The starting design is a nanobody (VHH) modelled against the BRCT domain of DNA ligase from Anaplasma phagocytophilum.

Target sequence: ETASPISGKTIVFTGVLEDMSRNEAAKYAETLGAKVGNTVTTKTDILVAGSNSGSKLDTARKLGIQVMNESEWKDLLKTVSNSE

Starting design: EVQLVESGGGLVQPGGSLTLSCAASGFAFSLFIMAWYRQAPGKKRELVAGIDSKGNTLYMDSVKGRFTISRDNAKNSVYLQMNSLRAEDTAVYYCARLLELTDNPGKVDHWGQGTLVTVSS

Predicted structure:
Amino acid sequence: ETASPISGKTIVFTGVLEDMSRNEAAKYAETLGAKVGNTVTTKTDILVAGSNSGSKLDTARKLGIQVMNESEWKDLLKTVSNSE
Amino acid sequence: EVQLVESGGGLVQPGGSLTLSCAASGFAFSLFIMAWYRQAPGKKRELVAGIDSKGNTLYMDSVKGRFTISRDNAKNSVYLQMNSLRAEDTAVYYCARLLELTDNPGKVDHWGQGTLVTVSS
Repeated sequence: ETASPISGKTIVFTGVLEDMSRNEAAKYAETLGAKVGNTVTTKTDILVAGSNSGSKLDTARKLGIQVMNESEWKDLLKTVSNSE
Repeated sequence: EVQLVESGGGLVQPGGSLTLSCAASGFAFSLFIMAWYRQAPGKKRELVAGIDSKGNTLYMDSVKGRFTISRDNAKNSVYLQMNSLRAEDTAVYYCARLLELTDNPGKVDHWGQGTLVTVSS
């Protein structure tokens, strides 16, 4: 019961998040067992894109990396926090 | 907003086949376990089949060999292929989202509205 859906996954945040900073989002991700990267590579599992996302979003789409908006990120956090 | 929309239900004769589909939106589909449950009149809602994020499957005993669950993460969809249908398969079938693969409906965090499957002569 210690693993989360993102445990062991590499996540990159880009753009501006409305309800948390990227540092806060990275901390949540690391608490749930994910690694946070600064660049999108073939090893990236998920890109979380806020507003004003730039070339990282284009790169993620070209590489077929899962893209998540802030609402979907918050849904994941809420769902995990309600789990026992 | 999380949405699960089932389709493909209908009337079918015993021995027939149906394919159910569930279109998902509003969440990171590939990270979640997806499942089909069903509820016949007067009965509890029960797990039919589940599929985790890695493609591992679970089936209730009475449907093994007849039903196949699958997912298409590119289309945010999960499917249930039902073959060799029997009268006891008559039920409303629900798409469900889970964090853990389980037969306990109390662990489902989101349900679809359901699609009716009727198996009758």

All structures here are predictions, and every effect on binding is computed from their interfaces rather than measured. Residues are numbered sequentially along each chain, with no antibody numbering scheme.

The nanobody sits on the target through two loops. In CDR1, S30 hydrogen-bonds to target Q66, L31 rests against target K9 and I46, and F32 lies on target L76. In CDR3, R97 forms a salt bridge with D75 and a hydrogen bond with T79, both on a target helix, while L99 lies against target P5 and T79. Each round makes replacements in the working design, meaning the best binder so far.

## Round 1: F27R+L31S

In CDR1, F27 grazes target E72 and D75, and L31 rests against target K9 and I46. With F27R+L31S, the predicted complex seems more loosely bound. The variant has no reliable pose, so its contacts are unknown. Serine may give up useful nonpolar contact, but either replacement could be responsible.

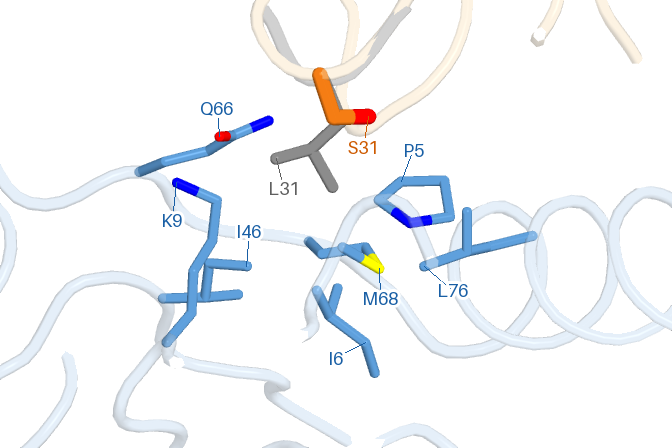
L31S laid onto the earlier pose near target K9 and I46, with the old side chain gray, the new one orange and target residues blue. Here and below, any dashes link polar atoms that lie close in one sampled model; the text goes by what most predictions agree on, which may be fewer bonds.

## Round 2: G26K

G26, in CDR1, only brushes target E72. Against the working design, G26K is predicted to bind more weakly. No dependable pose emerges, although lysine might seem a natural partner for glutamate. Glycine allows backbone shapes that other residues resist, and the loop may need that freedom.

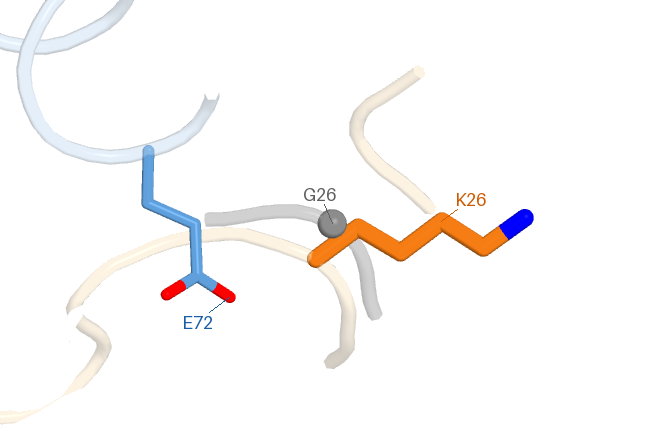
G26K beside target E72.

## Round 3: F27N+R97Y

F27 lightly touches target E72 and D75, while R97 in CDR3 bonds to target D75 and T79. The predicted effect of F27N+R97Y is to weaken binding. The variant cannot be placed with confidence. Tyrosine has no positive charge to offer target D75, a plausible cost, though F27N may contribute.

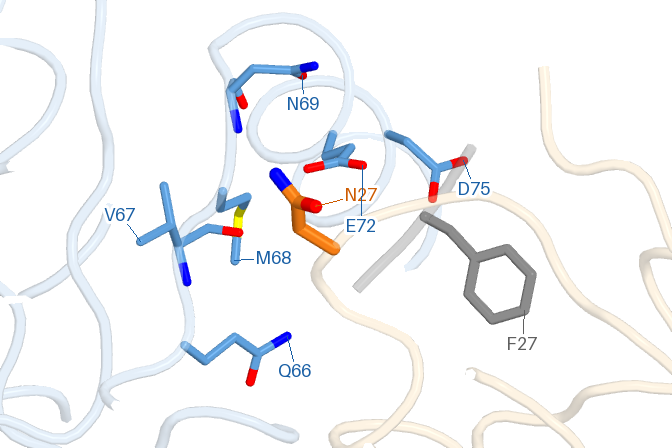
F27N laid onto the earlier pose near target E72 and D75.

## Round 4: A28M+F32Y

In CDR1, the small A28 just reaches target Q66, M68 and E72, and F32 lies on target L76. Compared with the working design, the A28M+F32Y variant is predicted to bind far better. Both replacements are carried forward.

M28 now settles against target I46, Q66, V67 and M68. Y32 only skims target D75 and L76, and binder D109 gains contact with target T79. The long, flexible methionine probably covers a largely nonpolar patch that alanine leaves open, but this round cannot divide the credit between the two replacements.

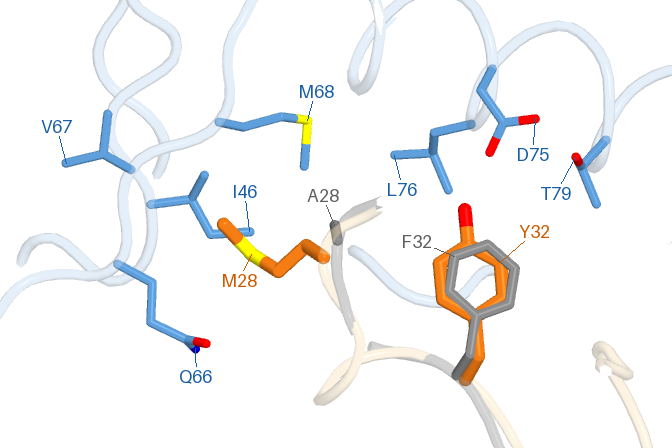
A28M+F32Y with target I46, Q66, V67, M68, D75 and L76.

## Round 5: M28Y+L99A

M28 covers target I46 and Q66 through M68, and L99 in CDR3 lies against target P5 and T79. M28Y+L99A on the binder sends predicted binding far down. No trustworthy pose remains. A rigid ring may fit the first patch poorly, while alanine is probably too short to cover the second.

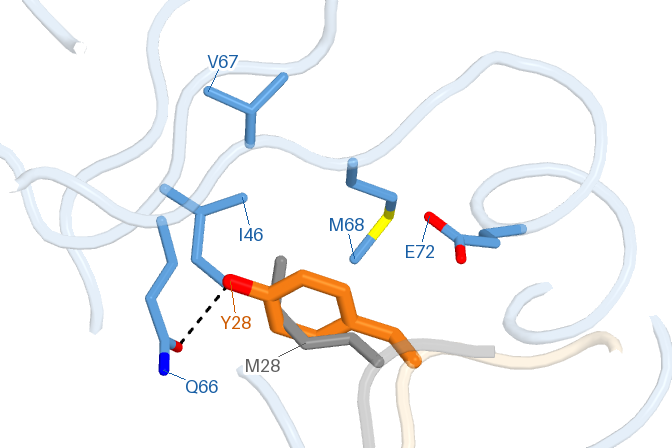
M28Y among target I46, Q66, V67, M68 and E72.

## Round 6: G26I+L31M

G26 sits at the edge of target E72, and L31 contacts target K9 and I46. With G26I+L31M, the modelled complex seems far more loosely bound. Its arrangement is uncertain. A branched isoleucine could restrict the CDR1 backbone, in line with round 2, though the methionine's share is unknown.

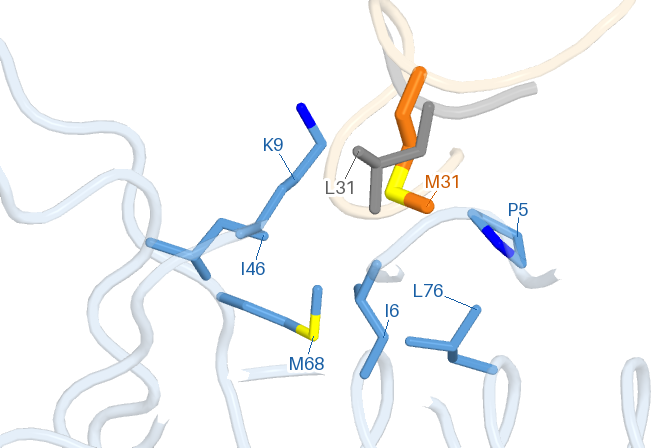
L31M overlaid on the earlier pose near target P5, K9 and I46.

## Round 7: M28A+L99K

M28 occupies the patch around target I46 and M68, and L99 meets target P5 and T79. M28A+L99K versus the working design: far weaker in prediction. There is no firm pose to inspect. Returning to alanine presumably uncovers the patch, and lysine brings a charge to where leucine makes nonpolar contact. Either could hurt.

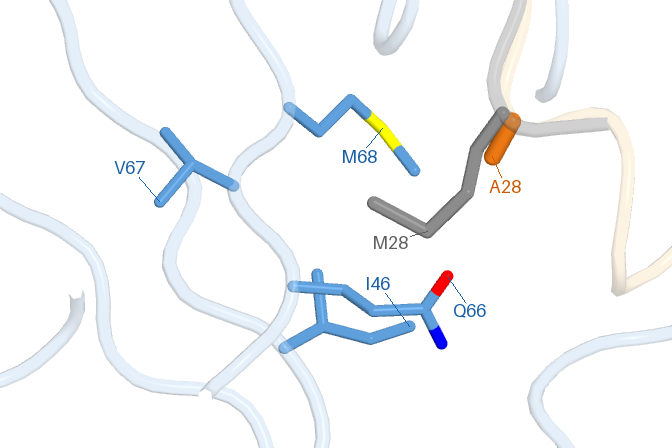
M28A overlaid on the earlier pose with target I46, Q66, V67 and M68.

## Round 8: Y32F+D103P

Y32 skims target D75 and L76, while D103 in CDR3 has no lasting target contact. The Y32F+D103P variant is judged far worse than the working design in computed binding.

F32 lies on target L76 again, and P103 makes no steady contact either. These contacts do not explain the loss. The tyrosine hydroxyl may matter, or proline may distort CDR3.

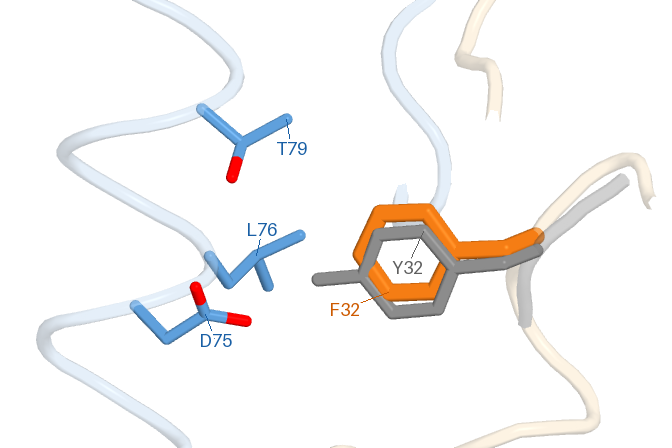
Y32F beside target D75, L76 and T79.

## Round 9: M28N+L31I

Both old residues touch target I46, with M28 also covering target Q66 through M68 and L31 reaching target K9. What M28N+L31I does to predicted binding is weaken it greatly. The variant finds no convincing pose. A short, polar asparagine seems ill suited to the methionine's patch, although this pair does not isolate it.

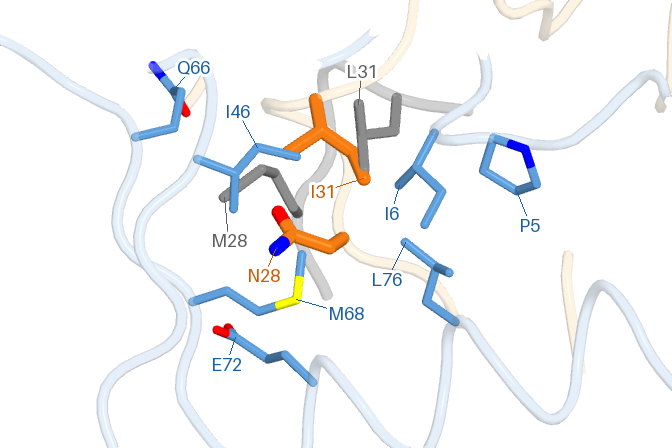
M28N+L31I with target P5, I46, Q66 and M68.

## Round 10: Y32I

Y32, in CDR1, makes only light contact with target D75 and L76. Y32I on the binder puts predicted binding far below the working design. The pose is no longer reliable. As a lone replacement, this shows that the position matters more than its contacts suggest. A branched aliphatic side chain may be unable to support the loop as tyrosine does.

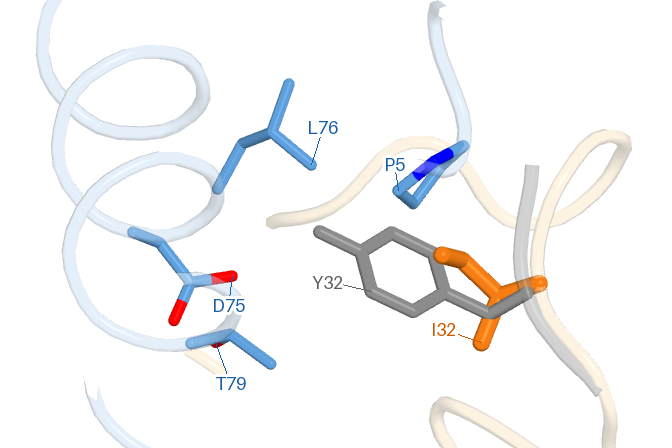
Y32I laid onto the earlier pose near target P5, D75, L76 and T79.

## Round 11: G26N+S30L

In CDR1, G26 brushes target E72 and S30 hydrogen-bonds to target Q66. With G26N+S30L, the predicted complex seems much more loosely bound. New contacts cannot be assigned. Leucine is bulkier than serine and lacks its hydroxyl, which could disturb the bond, but the glycine is lost at the same time.

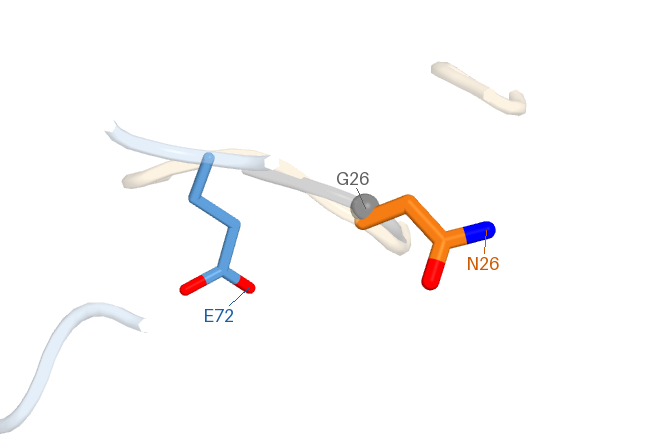
G26N laid onto the earlier pose beside target E72.

## Round 12: G26R+R97S

G26 grazes target E72, and R97 holds the salt bridge to target D75 and the hydrogen bond to target T79. Against the working design, G26R+R97S is computed to bind far more weakly. No secure pose results. Serine cannot form the salt bridge, and an arginine in CDR1 apparently offers no substitute and may itself strain the loop.

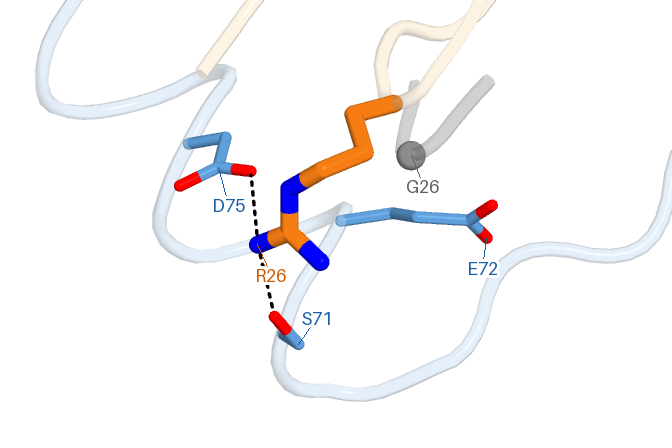
G26R near target S71, E72 and D75.

## Round 13: M28Y

M28 lies across target I46, Q66, V67 and M68. The expected effect of M28Y alone is to weaken binding.

Y28 keeps those partners, adds target E72 and hydrogen-bonds to target Q66, so the contacts do not account for the decline. Methionine may simply mould to the patch better than a flat ring. The loss is smaller than in round 5, which suggests that L99A does harm of its own there.

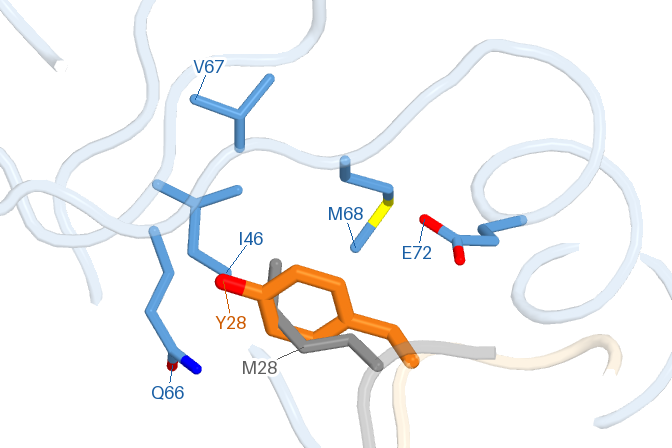
M28Y with target I46, Q66, V67, M68 and E72.

## Round 14: G26N+L31D

G26 just reaches target E72, while L31 rests on target K9 and I46. Set against the working design, the G26N+L31D variant has far worse predicted binding. Its placement is unresolved. Aspartate could in principle pair with target K9, but a charge beside target I46 may be costly, as may replacing the glycine.

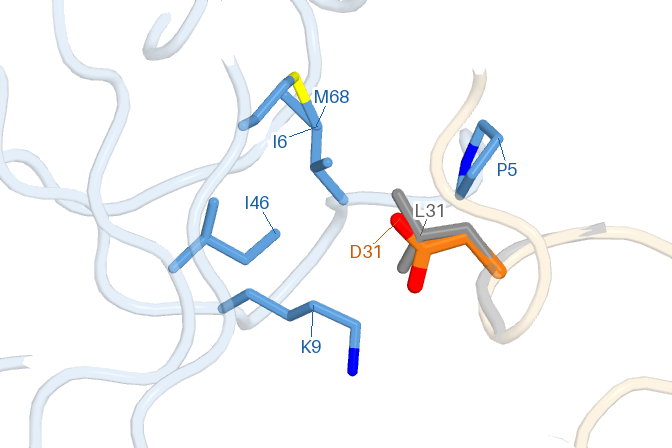
L31D overlaid on the earlier pose near target P5, K9 and I46.

## Round 15: L31I+G106N

L31 contacts target K9 and I46, and G106 in CDR3 has no stable contact with the target. L31I+G106N on the binder moves predicted binding up. Both replacements join the working design.

I31 now sits against target P5, while N106 makes no steady contact. Isoleucine stays nonpolar but branches nearer the backbone, which may suit the proline ring. An indirect effect of N106 on CDR3 is also possible. Since I31 is tolerated here, M28N becomes the likelier cause of the loss in round 9.

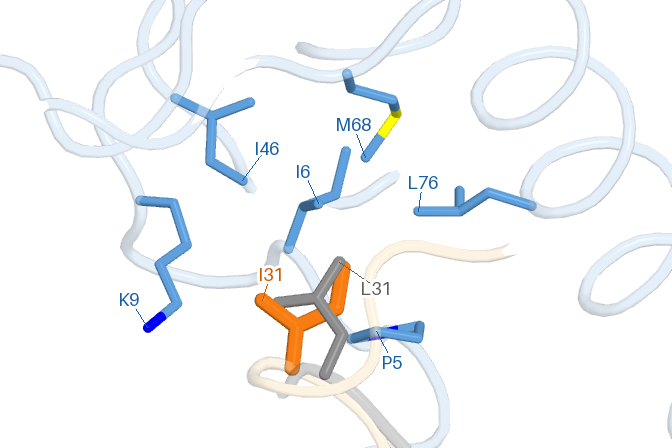
L31I among target P5, I6, K9 and I46.

## Round 16: D109S

D109, in CDR3, lies against target T79. With D109S, the modelled complex seems more tightly bound, and the replacement is carried forward.

S109 only grazes target T79, so added contact does not explain the gain. A small, neutral side chain may be easier to accommodate than a carboxylate beside a helix that already bears the acidic target residues E72 and D75.

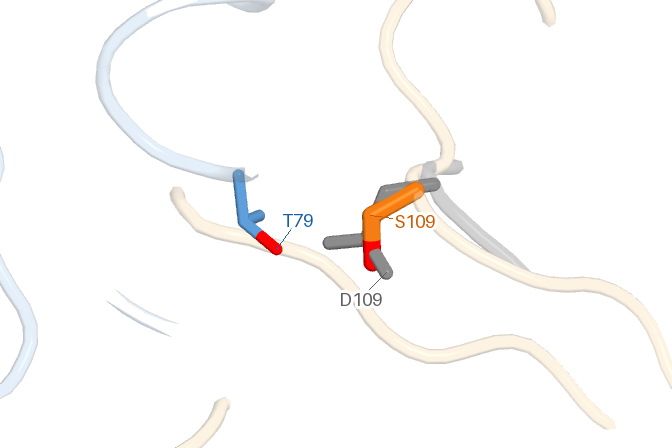
D109S beside target T79.

## Round 17: G26D+E100Y

G26 in CDR1 brushes target E72, and E100 in CDR3 brushes target A3. G26D+E100Y versus the working design: far weaker predicted binding.

D26 still lightly touches target E72, while Y100 has no consistent partner. Aspartate could restrict the loop and also repel the glutamate, but its effect cannot be separated from that of E100Y.

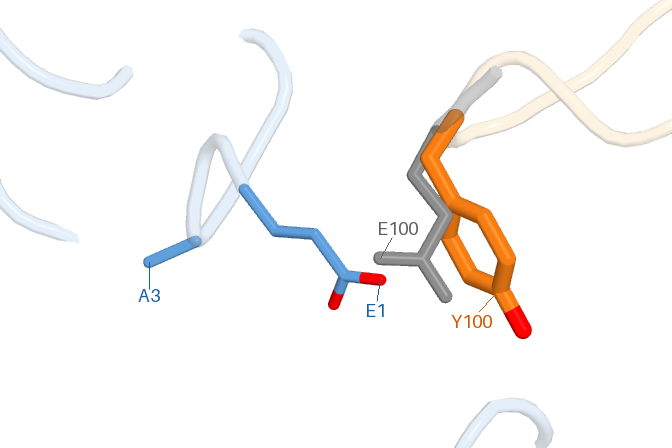
E100Y near target E1 and A3.

## Round 18: F27H+M28K

F27 skims target E72 and D75, and its neighbour M28 covers target I46 and Q66 through M68. What F27H+M28K does to computed binding is weaken it sharply. No credible pose is found. Lysine is long and flexible like methionine, but its charged tip probably suits the nonpolar patch poorly. Histidine may add to the loss.

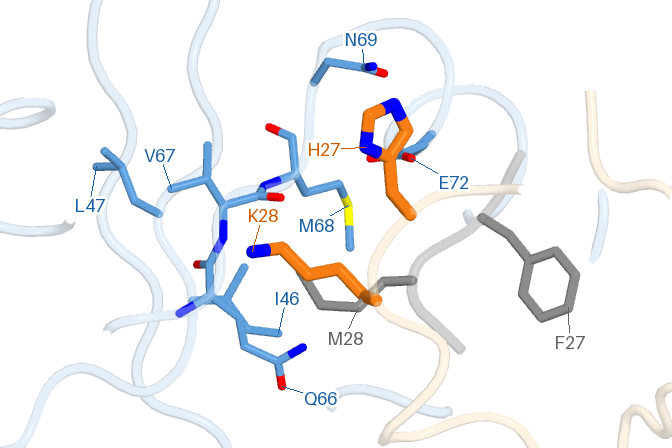
F27H+M28K laid onto the earlier pose with target I46, Q66, M68 and E72.

## Round 19: F27R+S109Y

F27 has slight contact with target E72 and D75, as S109 does with target T79. Weighed against the working design, the F27R+S109Y variant is predicted to bind far worse. Its pose is too uncertain to interpret. Tyrosine may crowd the target helix, and F27 may help shape CDR1, though it is never replaced alone.

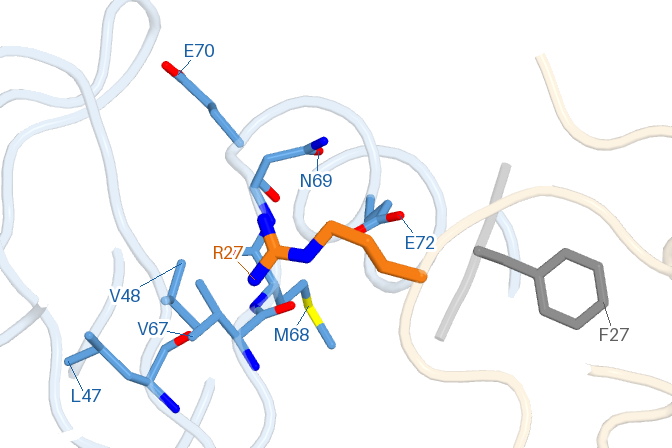
F27R overlaid on the earlier pose near target M68, N69, E70 and E72.

## The final design

The best design overall is the working design from round 16, carrying A28M+L31I+F32Y+G106N+D109S. It is predicted to bind far better than the start, with a confidently modelled interface.

Final sequence: EVQLVESGGGLVQPGGSLTLSCAASGFMFSIYIMAWYRQAPGKKRELVAGIDSKGNTLYMDSVKGRFTISRDNAKNSVYLQMNSLRAEDTAVYYCARLLELTDNPNKVSHWGQGTLVTVSS

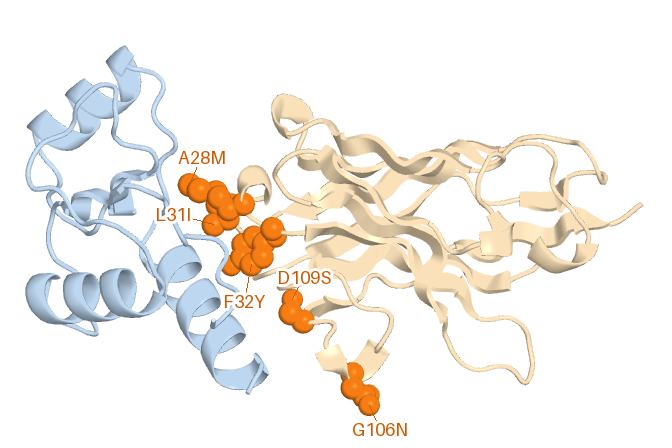
The whole final complex, with the target pale blue, the binder pale orange and side chains that differ from the start as orange spheres.

## What the target wants

The predictions favor a binder that covers the target's nonpolar surface while keeping a few specific polar links. In CDR1, that means a flexible, nonpolar M28 across target I46, Q66, V67 and M68, a small S30 hydrogen-bonded to target Q66, an aliphatic I31 on target P5, and an aromatic Y32, which in the final model rests on target P5 and L76. In CDR3, they favor a positive R97 for target D75 and T79, a nonpolar L99 against target P5, T79 and V80, and a small, neutral residue at 109.

Single replacements directly support binder G26, M28, Y32 and S109, while the other preferences rest on contacts and paired changes. The predictions argue against replacing G26 or F27, even with a positive residue near the target's acidic helix. They also disfavor short, charged or rigid aromatic side chains at binder position 28, losing the tyrosine at 32 or the arginine at 97, and shrinking or charging position 99. More contact is not enough by itself: Y28 touches more of the target and lowers predicted binding, while S109 touches less and raises it.